# Design review: a minibinder against a Streptomyces WXG100 protein

The binder covered a long face formed by two target helices, with leucines and alanines down the middle and charged and polar side chains along the rims. The target was a WXG100 family type VII secretion target from Streptomyces, and the 68-residue minibinder met it with two helices of its own.

Target sequence: MGSYNFDAAQILSQQLTQLEWKLKWLAGVRAQQRRALLGDETSDNWSGPKRHAFEQEFQRGQMALEQLAASAQQTKREVDKATAQARLQG

Starting design: QNARIAKDLKRLIKAFGDILEIMEAEEDKGDDDDFDKWWIGEIIEIFMKIIKTFAKVINAKDKEKEKS

Computed backbone of the complex, before any changes:
């Protein structure tokens, strides 16, 4: 009764999946909102340095969201692997 | 195995901190940031649940006695 907490590990795996989905959904919503702005308003009003700074800032946010989602998936895989190994050893 | 999961969670916390910094920098441009604040709150809530559940996985016996 003190080896491996299968109940907590199963909940953790489900929570990591939920986190991954929420992060991917947020990144998609931000990308759609930002693409609509850039596609319509990147004509004569944007200058090179300001446009580049804006694009870099947006890409940093997208990269951070995607990295977090990937890390959640990787952590879930490690949790599931630890659970499977615990079952094999009894 | 628990050490690897702890490392991955540390990476998650760092990545979330980076998102908070980016969104704070974007706050100066947005008039209505209620949508971003709502999503940040949702992510914080589930992140806290994940940390709490992981603590149960790695410290089930020790944490029971030190709860206060």
């Amino acid at each position: 009764m003190g080896s491996y907490n299968f109940d907590a590990a199963q909940i953790l795996s489900q929570q990591l999946t939920q986190l991954e989905w929420k992060l991917k959904w947020l990144a998609g919503v931000r990308a759609q909102q930002r693409r609509a702005l850039l596609g319509d308003e990147t004509s004569d009003n944007w200058s090179g340095p300001k446009r580049h700074a804006f694009e870099q800032e947006f890409q940093r946010g997208q990269m951070a969201l995607e990295q977090l989602a990937a890390s959640a998936q990787q952590t879930k895989r490690e949790v599931d692997k630890a659970t499977a190994q615990a079952r094999l050893q009894g | 195995q628990n050490a690897r999961i702890a490392k991955d969670l540390k990476r998650l916390i760092k990545a979330f901190g980076d998102i908070l910094e980016i969104m704070e920098a974007e706050e100066d441009k947005g008039d209505d940031d209620d949508f971003d604040k709502w999503w940040i709150g949702e992510i914080i809530e589930i992140f806290m649940k994940i940390i709490k559940t992981f603590a149960k996985v790695i410290n089930a016996k020790d944490k029971e006695k030190e709860k206060s």

All structures and outcomes were computed rather than measured, with binding judged from each variant's predicted interface. Each variant was built on, and compared with, the best design so far, called the baseline.

## Variant 1

The p.Asp8Ala, p.Lys61Leu variant was predicted to perform on par with the baseline and was not kept. Ala8 removed a negative charge beside target Glu78 and made a backbone hydrogen bond to target Thr75, while Leu61 reached target Tyr4. These plausible gains brought no net benefit.

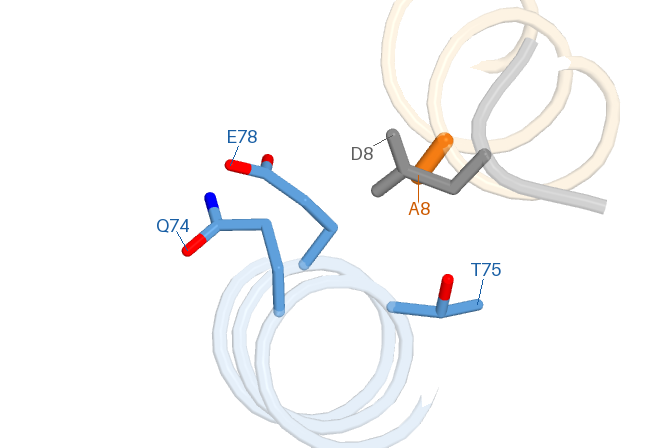
The p.Asp8Ala change, with the old side chain gray, the new one orange, and target Gln74, Thr75 and Glu78 blue. Throughout, dashed lines are the polar contacts of just the one model drawn; some don't hold up in repeat predictions, and the text doesn't count them.

## Variant 2

Against the baseline, p.Ala25Ser, p.Lys49Gln and p.Ile50Leu likely tied on predicted binding and were dropped. Binder positions 25 and 49 only grazed the target, before and after. Leu50 retained target Leu12, Gln15 and Leu16 but lost Leu19, an apparently tolerable loss.

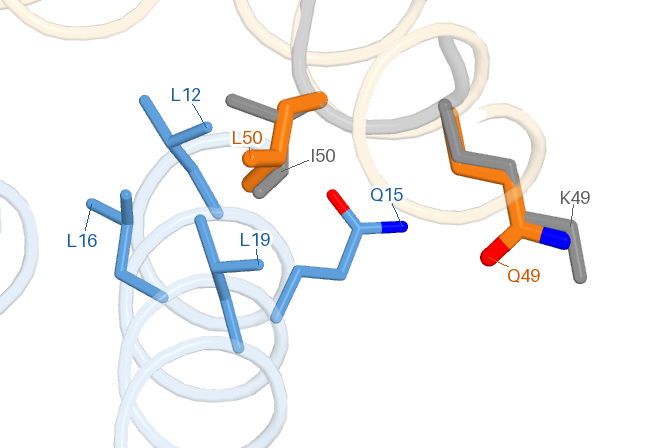
The p.Ile50Leu and p.Lys49Gln changes beside target Leu12, Gln15, Leu16 and Leu19.

## Variant 3

The p.Leu12Ile variant looked like neither a better nor a worse binder in the model, so the baseline stood. Isoleucine kept target Leu68 and Ser71 but lost Ala72, suggesting some latitude in shape for an aliphatic side chain of this size.

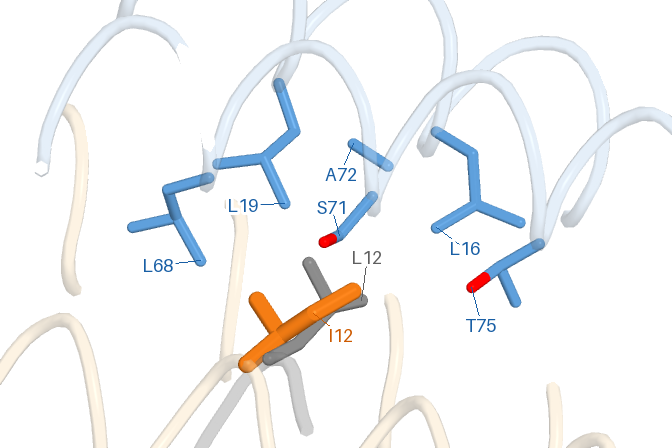
The p.Leu12Ile change beside target Leu68, Ser71 and Ala72.

## Variant 4

The p.Ala15Ile variant was predicted to match the baseline and was set aside. The larger side chain added target Gln67 to alanine's contact with Leu68, but extra hydrophobic bulk at this polar rim seemed to offer little.

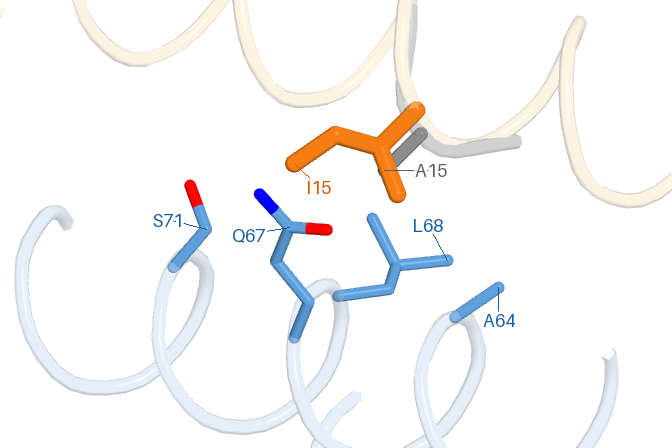
The p.Ala15Ile change near target Gln67 and Leu68.

## Variant 5

On predicted binding, p.Ala15Asp likely tied with the baseline, which stayed. Asp15 still touched target Leu68 and added a hydrogen bond to Ser71. Losses elsewhere, including binder Gln1's hydrogen bond to target Gln85, may have offset it.

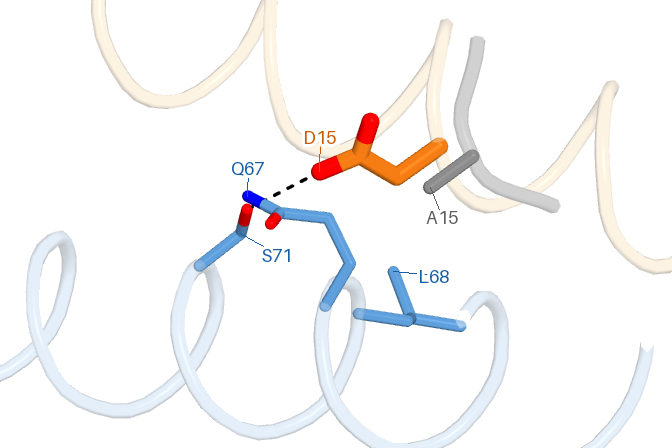
The p.Ala15Asp change near target Gln67, Leu68 and Ser71.

## Variant 6

The p.Ile5Arg, p.Asp8Thr, p.Lys61Leu variant looked like a worse binder than the baseline in the prediction and was discarded. Binder Ile5 had rested against target Glu78 and Val79, whereas Arg5 lay against target Tyr4, and binder Gln1 lost contacts too. Thr8 kept target Thr75, and Leu61 merely brushed target Ser3. Since variant 1 tolerated changes at 8 and 61, arginine was the likeliest cause, though it was not isolated.

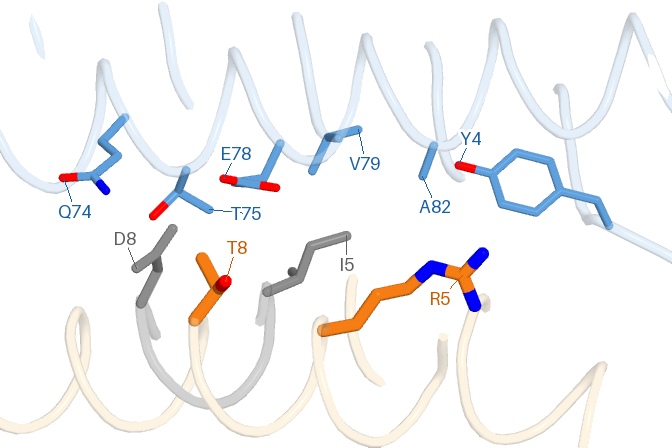
The p.Asp8Thr and p.Ile5Arg changes with target Tyr4, Thr75, Glu78 and Val79.

## Variant 7

The p.Glu26Tyr, p.Val57Gln variant was predicted to perform far worse than the baseline and was dropped. Tyr26 exchanged a salt bridge with target Arg30 for packing against target Phe54 and Glu57. Gln57 put a polar amide where valine had covered target Ala8 and Ala9, and touched Asn5 and Ala8 instead. Losing either the charge pair or the nonpolar cover could have been responsible.

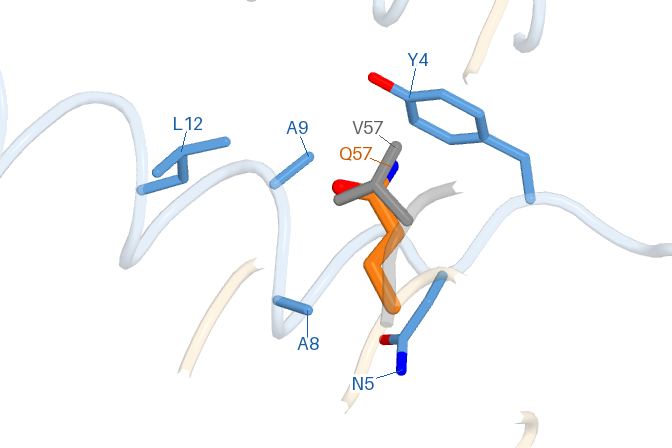
The p.Val57Gln change beside target Asn5, Ala8 and Ala9.

## Variant 8

Against the baseline, p.Ile5His, p.Ala25Phe and p.Ile50Trp likely lost heavily on predicted binding and were rejected. The binder could not be placed reliably, so its new contacts were unknown. Tryptophan may have been too large for Ile50's site among the target leucines, but the other changes could also have contributed.

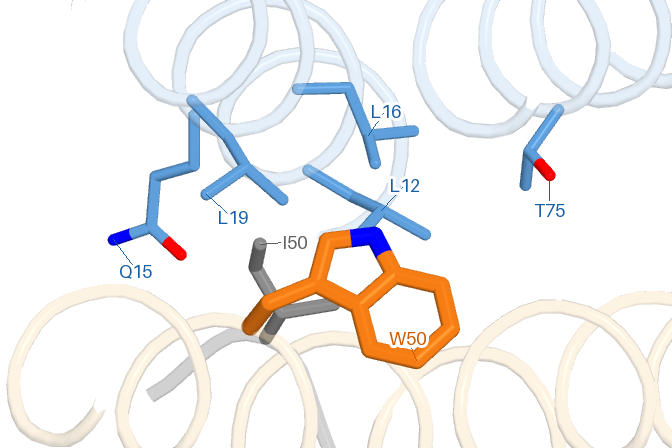
The p.Ile50Trp change with target Leu12, Gln15, Leu16 and Leu19.

## Variant 9

The p.Leu12Tyr variant looked like a worse binder in the model, and the baseline stayed. Tyrosine kept target Leu68 and Ala72, lost Ser71 and reached across to Leu16 and Leu19. Meanwhile binder Ile5 lost target Glu78 and Val79, and binder Gln1 lost target Ala82. The bulky ring may have levered the start of the binder's first helix away.

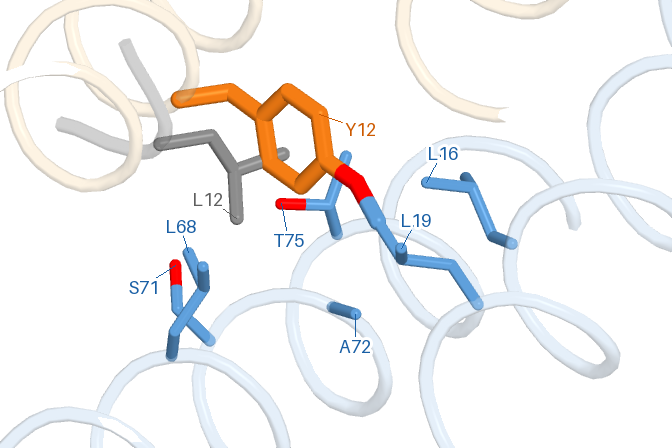
The p.Leu12Tyr change among target Leu16, Leu19, Leu68 and Ala72.

## Variant 10

The p.Met23Tyr variant was computed to perform on par with the baseline and was not adopted. Methionine had only skimmed target Leu26 and Arg30, and tyrosine found no stable partner, so there was probably little to lose.

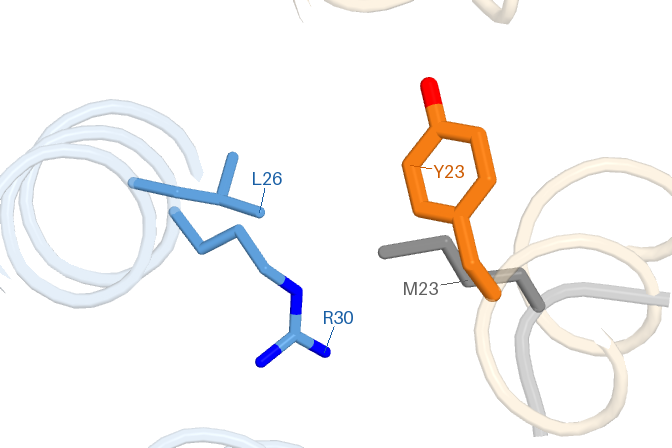
The p.Met23Tyr change near target Leu26 and Arg30.

## Variant 11

Against the baseline, p.Trp39Gly likely tied on predicted binding and was not kept. Glycine gave up tryptophan's packing against target Trp25 and Leu26. Despite its size, the indole ring apparently contributed little overall.

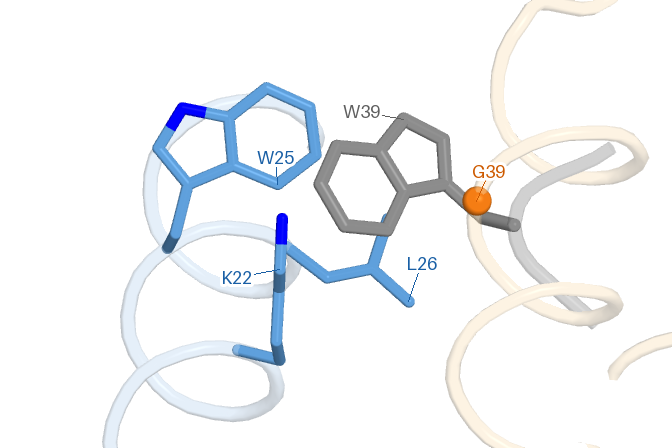
The p.Trp39Gly change beside target Lys22, Trp25 and Leu26.

## Variant 12

The p.Ala15Lys, p.Ile19Phe, p.Val57Phe variant looked like a better binder in the prediction and became the baseline. Lys15 extended beyond target Leu68 to Gln67 and Ser71. Phe19 kept target Ala64, Leu65 and Leu68 while reaching Leu26 on the other helix, and Phe57 added target Tyr4 to Ala8 and Ala9. Aromatic rings plausibly filled the room left by the small target alanines, but no single change could be credited.

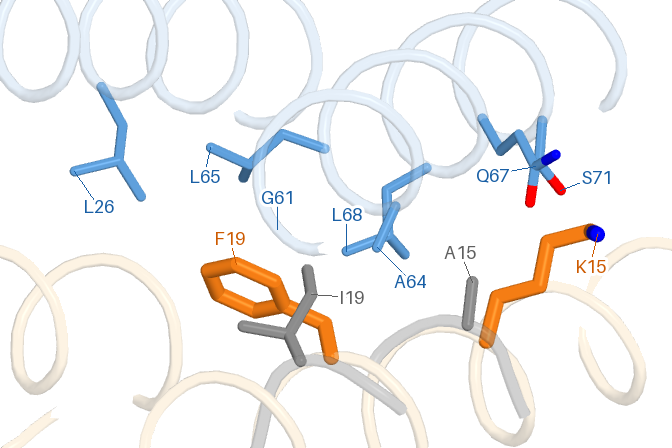
The p.Ile19Phe and p.Ala15Lys changes with target Leu26, Ala64, Leu65, Gln67 and Leu68.

## Variant 13

The p.Phe16His, p.Asp36Gln variant was predicted to outperform the baseline, and both changes were carried forward. His16 lay against target Leu68 as phenylalanine had, while Gln36 lightly touched target Leu26 and Arg30, where aspartate had made no lasting contact. Binder Lys15 gained a hydrogen bond to target Gln67, but binder Phe19 lost target Leu26 and Ala64. These mixed shifts did not clearly explain the gain.

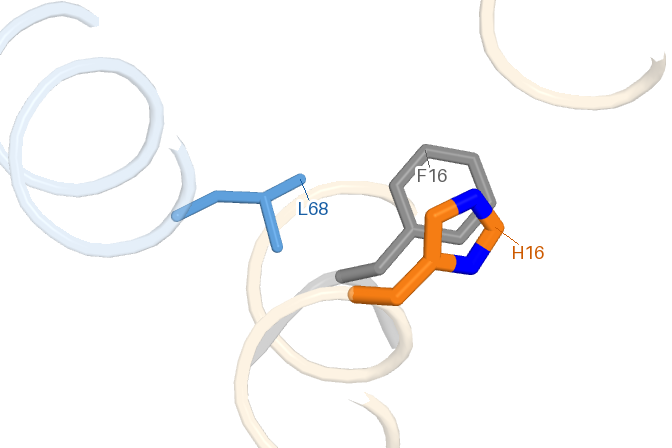
The p.Phe16His change beside target Leu68.

## Variant 14

Against the baseline, p.Ile5Val, p.Asp8Gly and p.Leu12Tyr likely lost by a wide margin on predicted binding and were discarded. Val5 kept only target Val79, Gly8 lost target Thr75, and Tyr12 traded packing against target Leu68 for a hydrogen bond to its backbone. Binder Lys15 also let go of target Gln67. Tyrosine had already been unfavorable alone, and glycine may have added to the damage by loosening the helix.

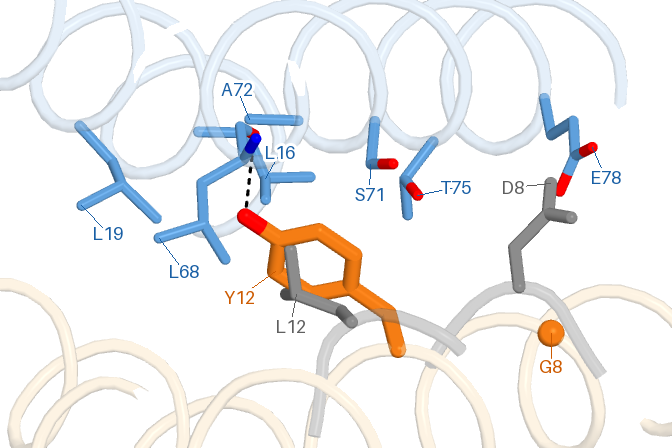
The p.Leu12Tyr and p.Asp8Gly changes with target Leu19, Leu68, Thr75 and Glu78.

## Variant 15

The p.Glu42Ala, p.Ile50Val variant looked like a far worse binder than the baseline in the model and was dropped. Ala42 abolished the salt bridge to target Lys22, and Val50 no longer reached target Leu19. Variant 2 had lost that leucine contact without penalty, which pointed toward the salt bridge, although valine's smaller volume could also have mattered.

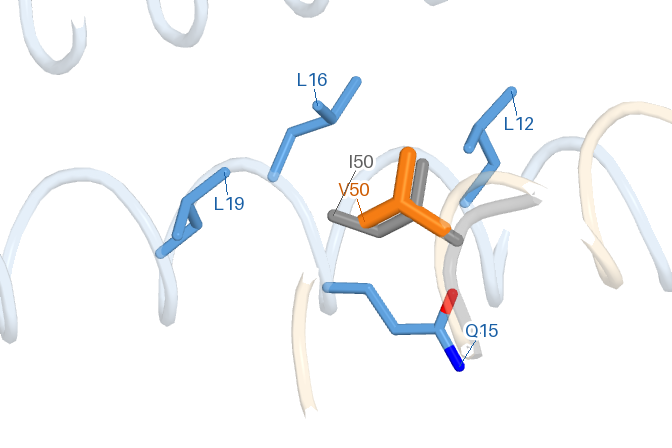
The p.Ile50Val change beside target Gln15, Leu16 and Leu19.

## Variant 16

The p.Asp8Ala variant was predicted to perform level with the baseline, so aspartate stayed. Alanine again made a backbone hydrogen bond to target Thr75 and removed the like charge near target Glu78. That repulsion seemed to cost little, perhaps because solvent screened it.

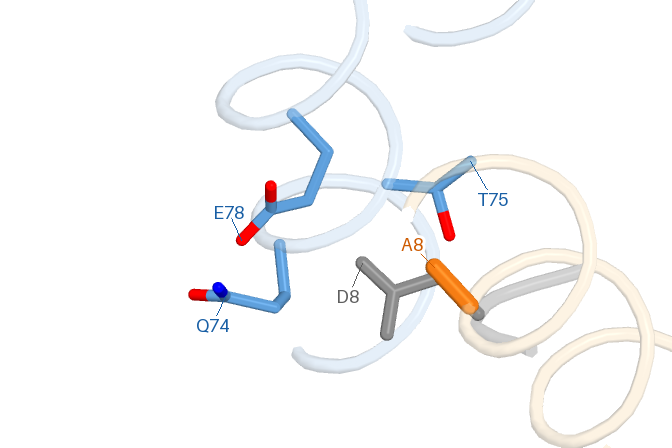
The p.Asp8Ala change near target Gln74, Thr75 and Glu78.

## Variant 17

Against the baseline, p.Trp39Gln likely won on predicted binding and was carried forward. Tryptophan had hydrogen-bonded to the backbone of target Lys22 and leaned on Lys22, Trp25 and Leu26. Glutamine also hydrogen-bonded to Lys22 and kept the other two contacts. Given glycine's earlier tie, a slimmer polar side chain that preserved contact may have suited this rim better than either extreme of size.

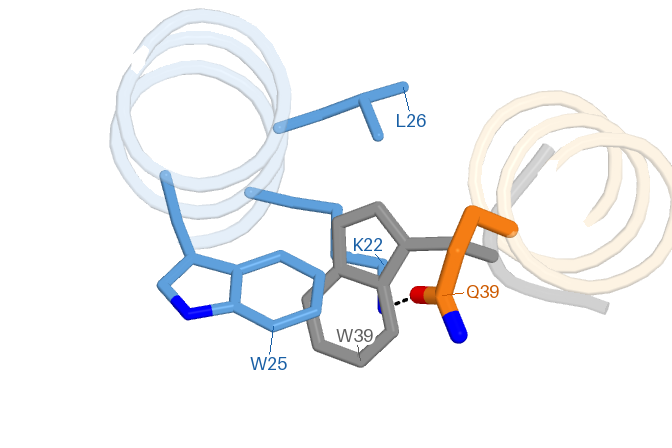
The p.Trp39Gln change beside target Lys22, Trp25 and Leu26.

## Variant 18

The p.Met23Ser, p.Phe54Pro variant looked like a far worse binder than the baseline in the prediction and was rejected. Binder Met23 had touched target Gly61 and binder Phe54 target Leu12, but the variant gave no trustworthy arrangement. Proline, lacking a backbone amide hydrogen, probably disrupted the binder's second helix, though serine's part was not separated.

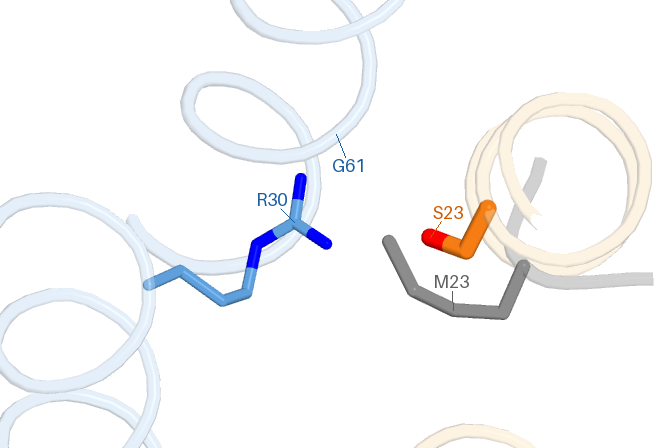
The p.Met23Ser change, laid onto the earlier design's pose, near target Arg30 and Gly61.

## What the target wants from a binder

Variant 17 was the best overall, with a confidently modelled interface and far better predicted binding than the start. It carried p.Ala15Lys, p.Phe16His, p.Ile19Phe, p.Asp36Gln, p.Trp39Gln and p.Val57Phe.

Final design: QNARIAKDLKRLIKKHGDFLEIMEAEEDKGDDDDFQKWQIGEIIEIFMKIIKTFAKFINAKDKEKEKS

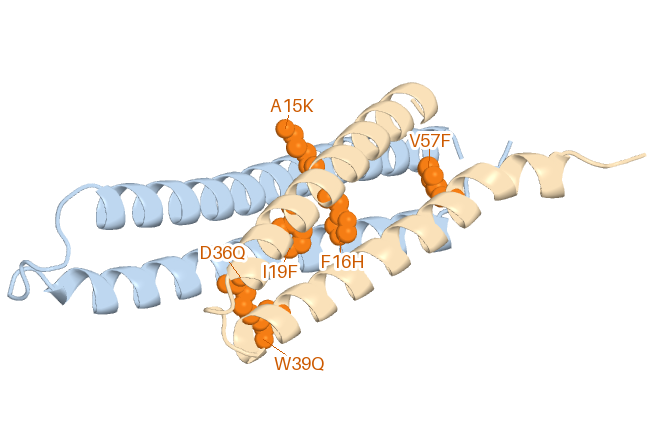
The final complex, target pale blue and binder pale orange, with side chains that differ from the start as orange spheres.

The predictions favored medium aliphatic side chains along the core: binder Ile5 against target Val79, leucine or isoleucine at binder position 12 against target Leu68, and either at position 50 against target Leu16. They also favored phenylalanine at binder positions 19 and 57, introduced together with Lys15.

Along the rims, they favored polar partners: binder Glu26 and Gln36 for target Arg30, binder Gln39 and Glu42 for target Lys22, and binder Lys15 for target Gln67, with binder His16 nearby. Of these, only Gln39 was tested alone. Binder position 8 accepted aspartate or alanine.

The predictions disfavored tyrosine at binder position 12. On the weaker evidence of combined changes, they also argued against removing either salt bridge, placing polar residues at 5 or 57, changing the size of residue 50, and putting glycine at 8 or proline at 54.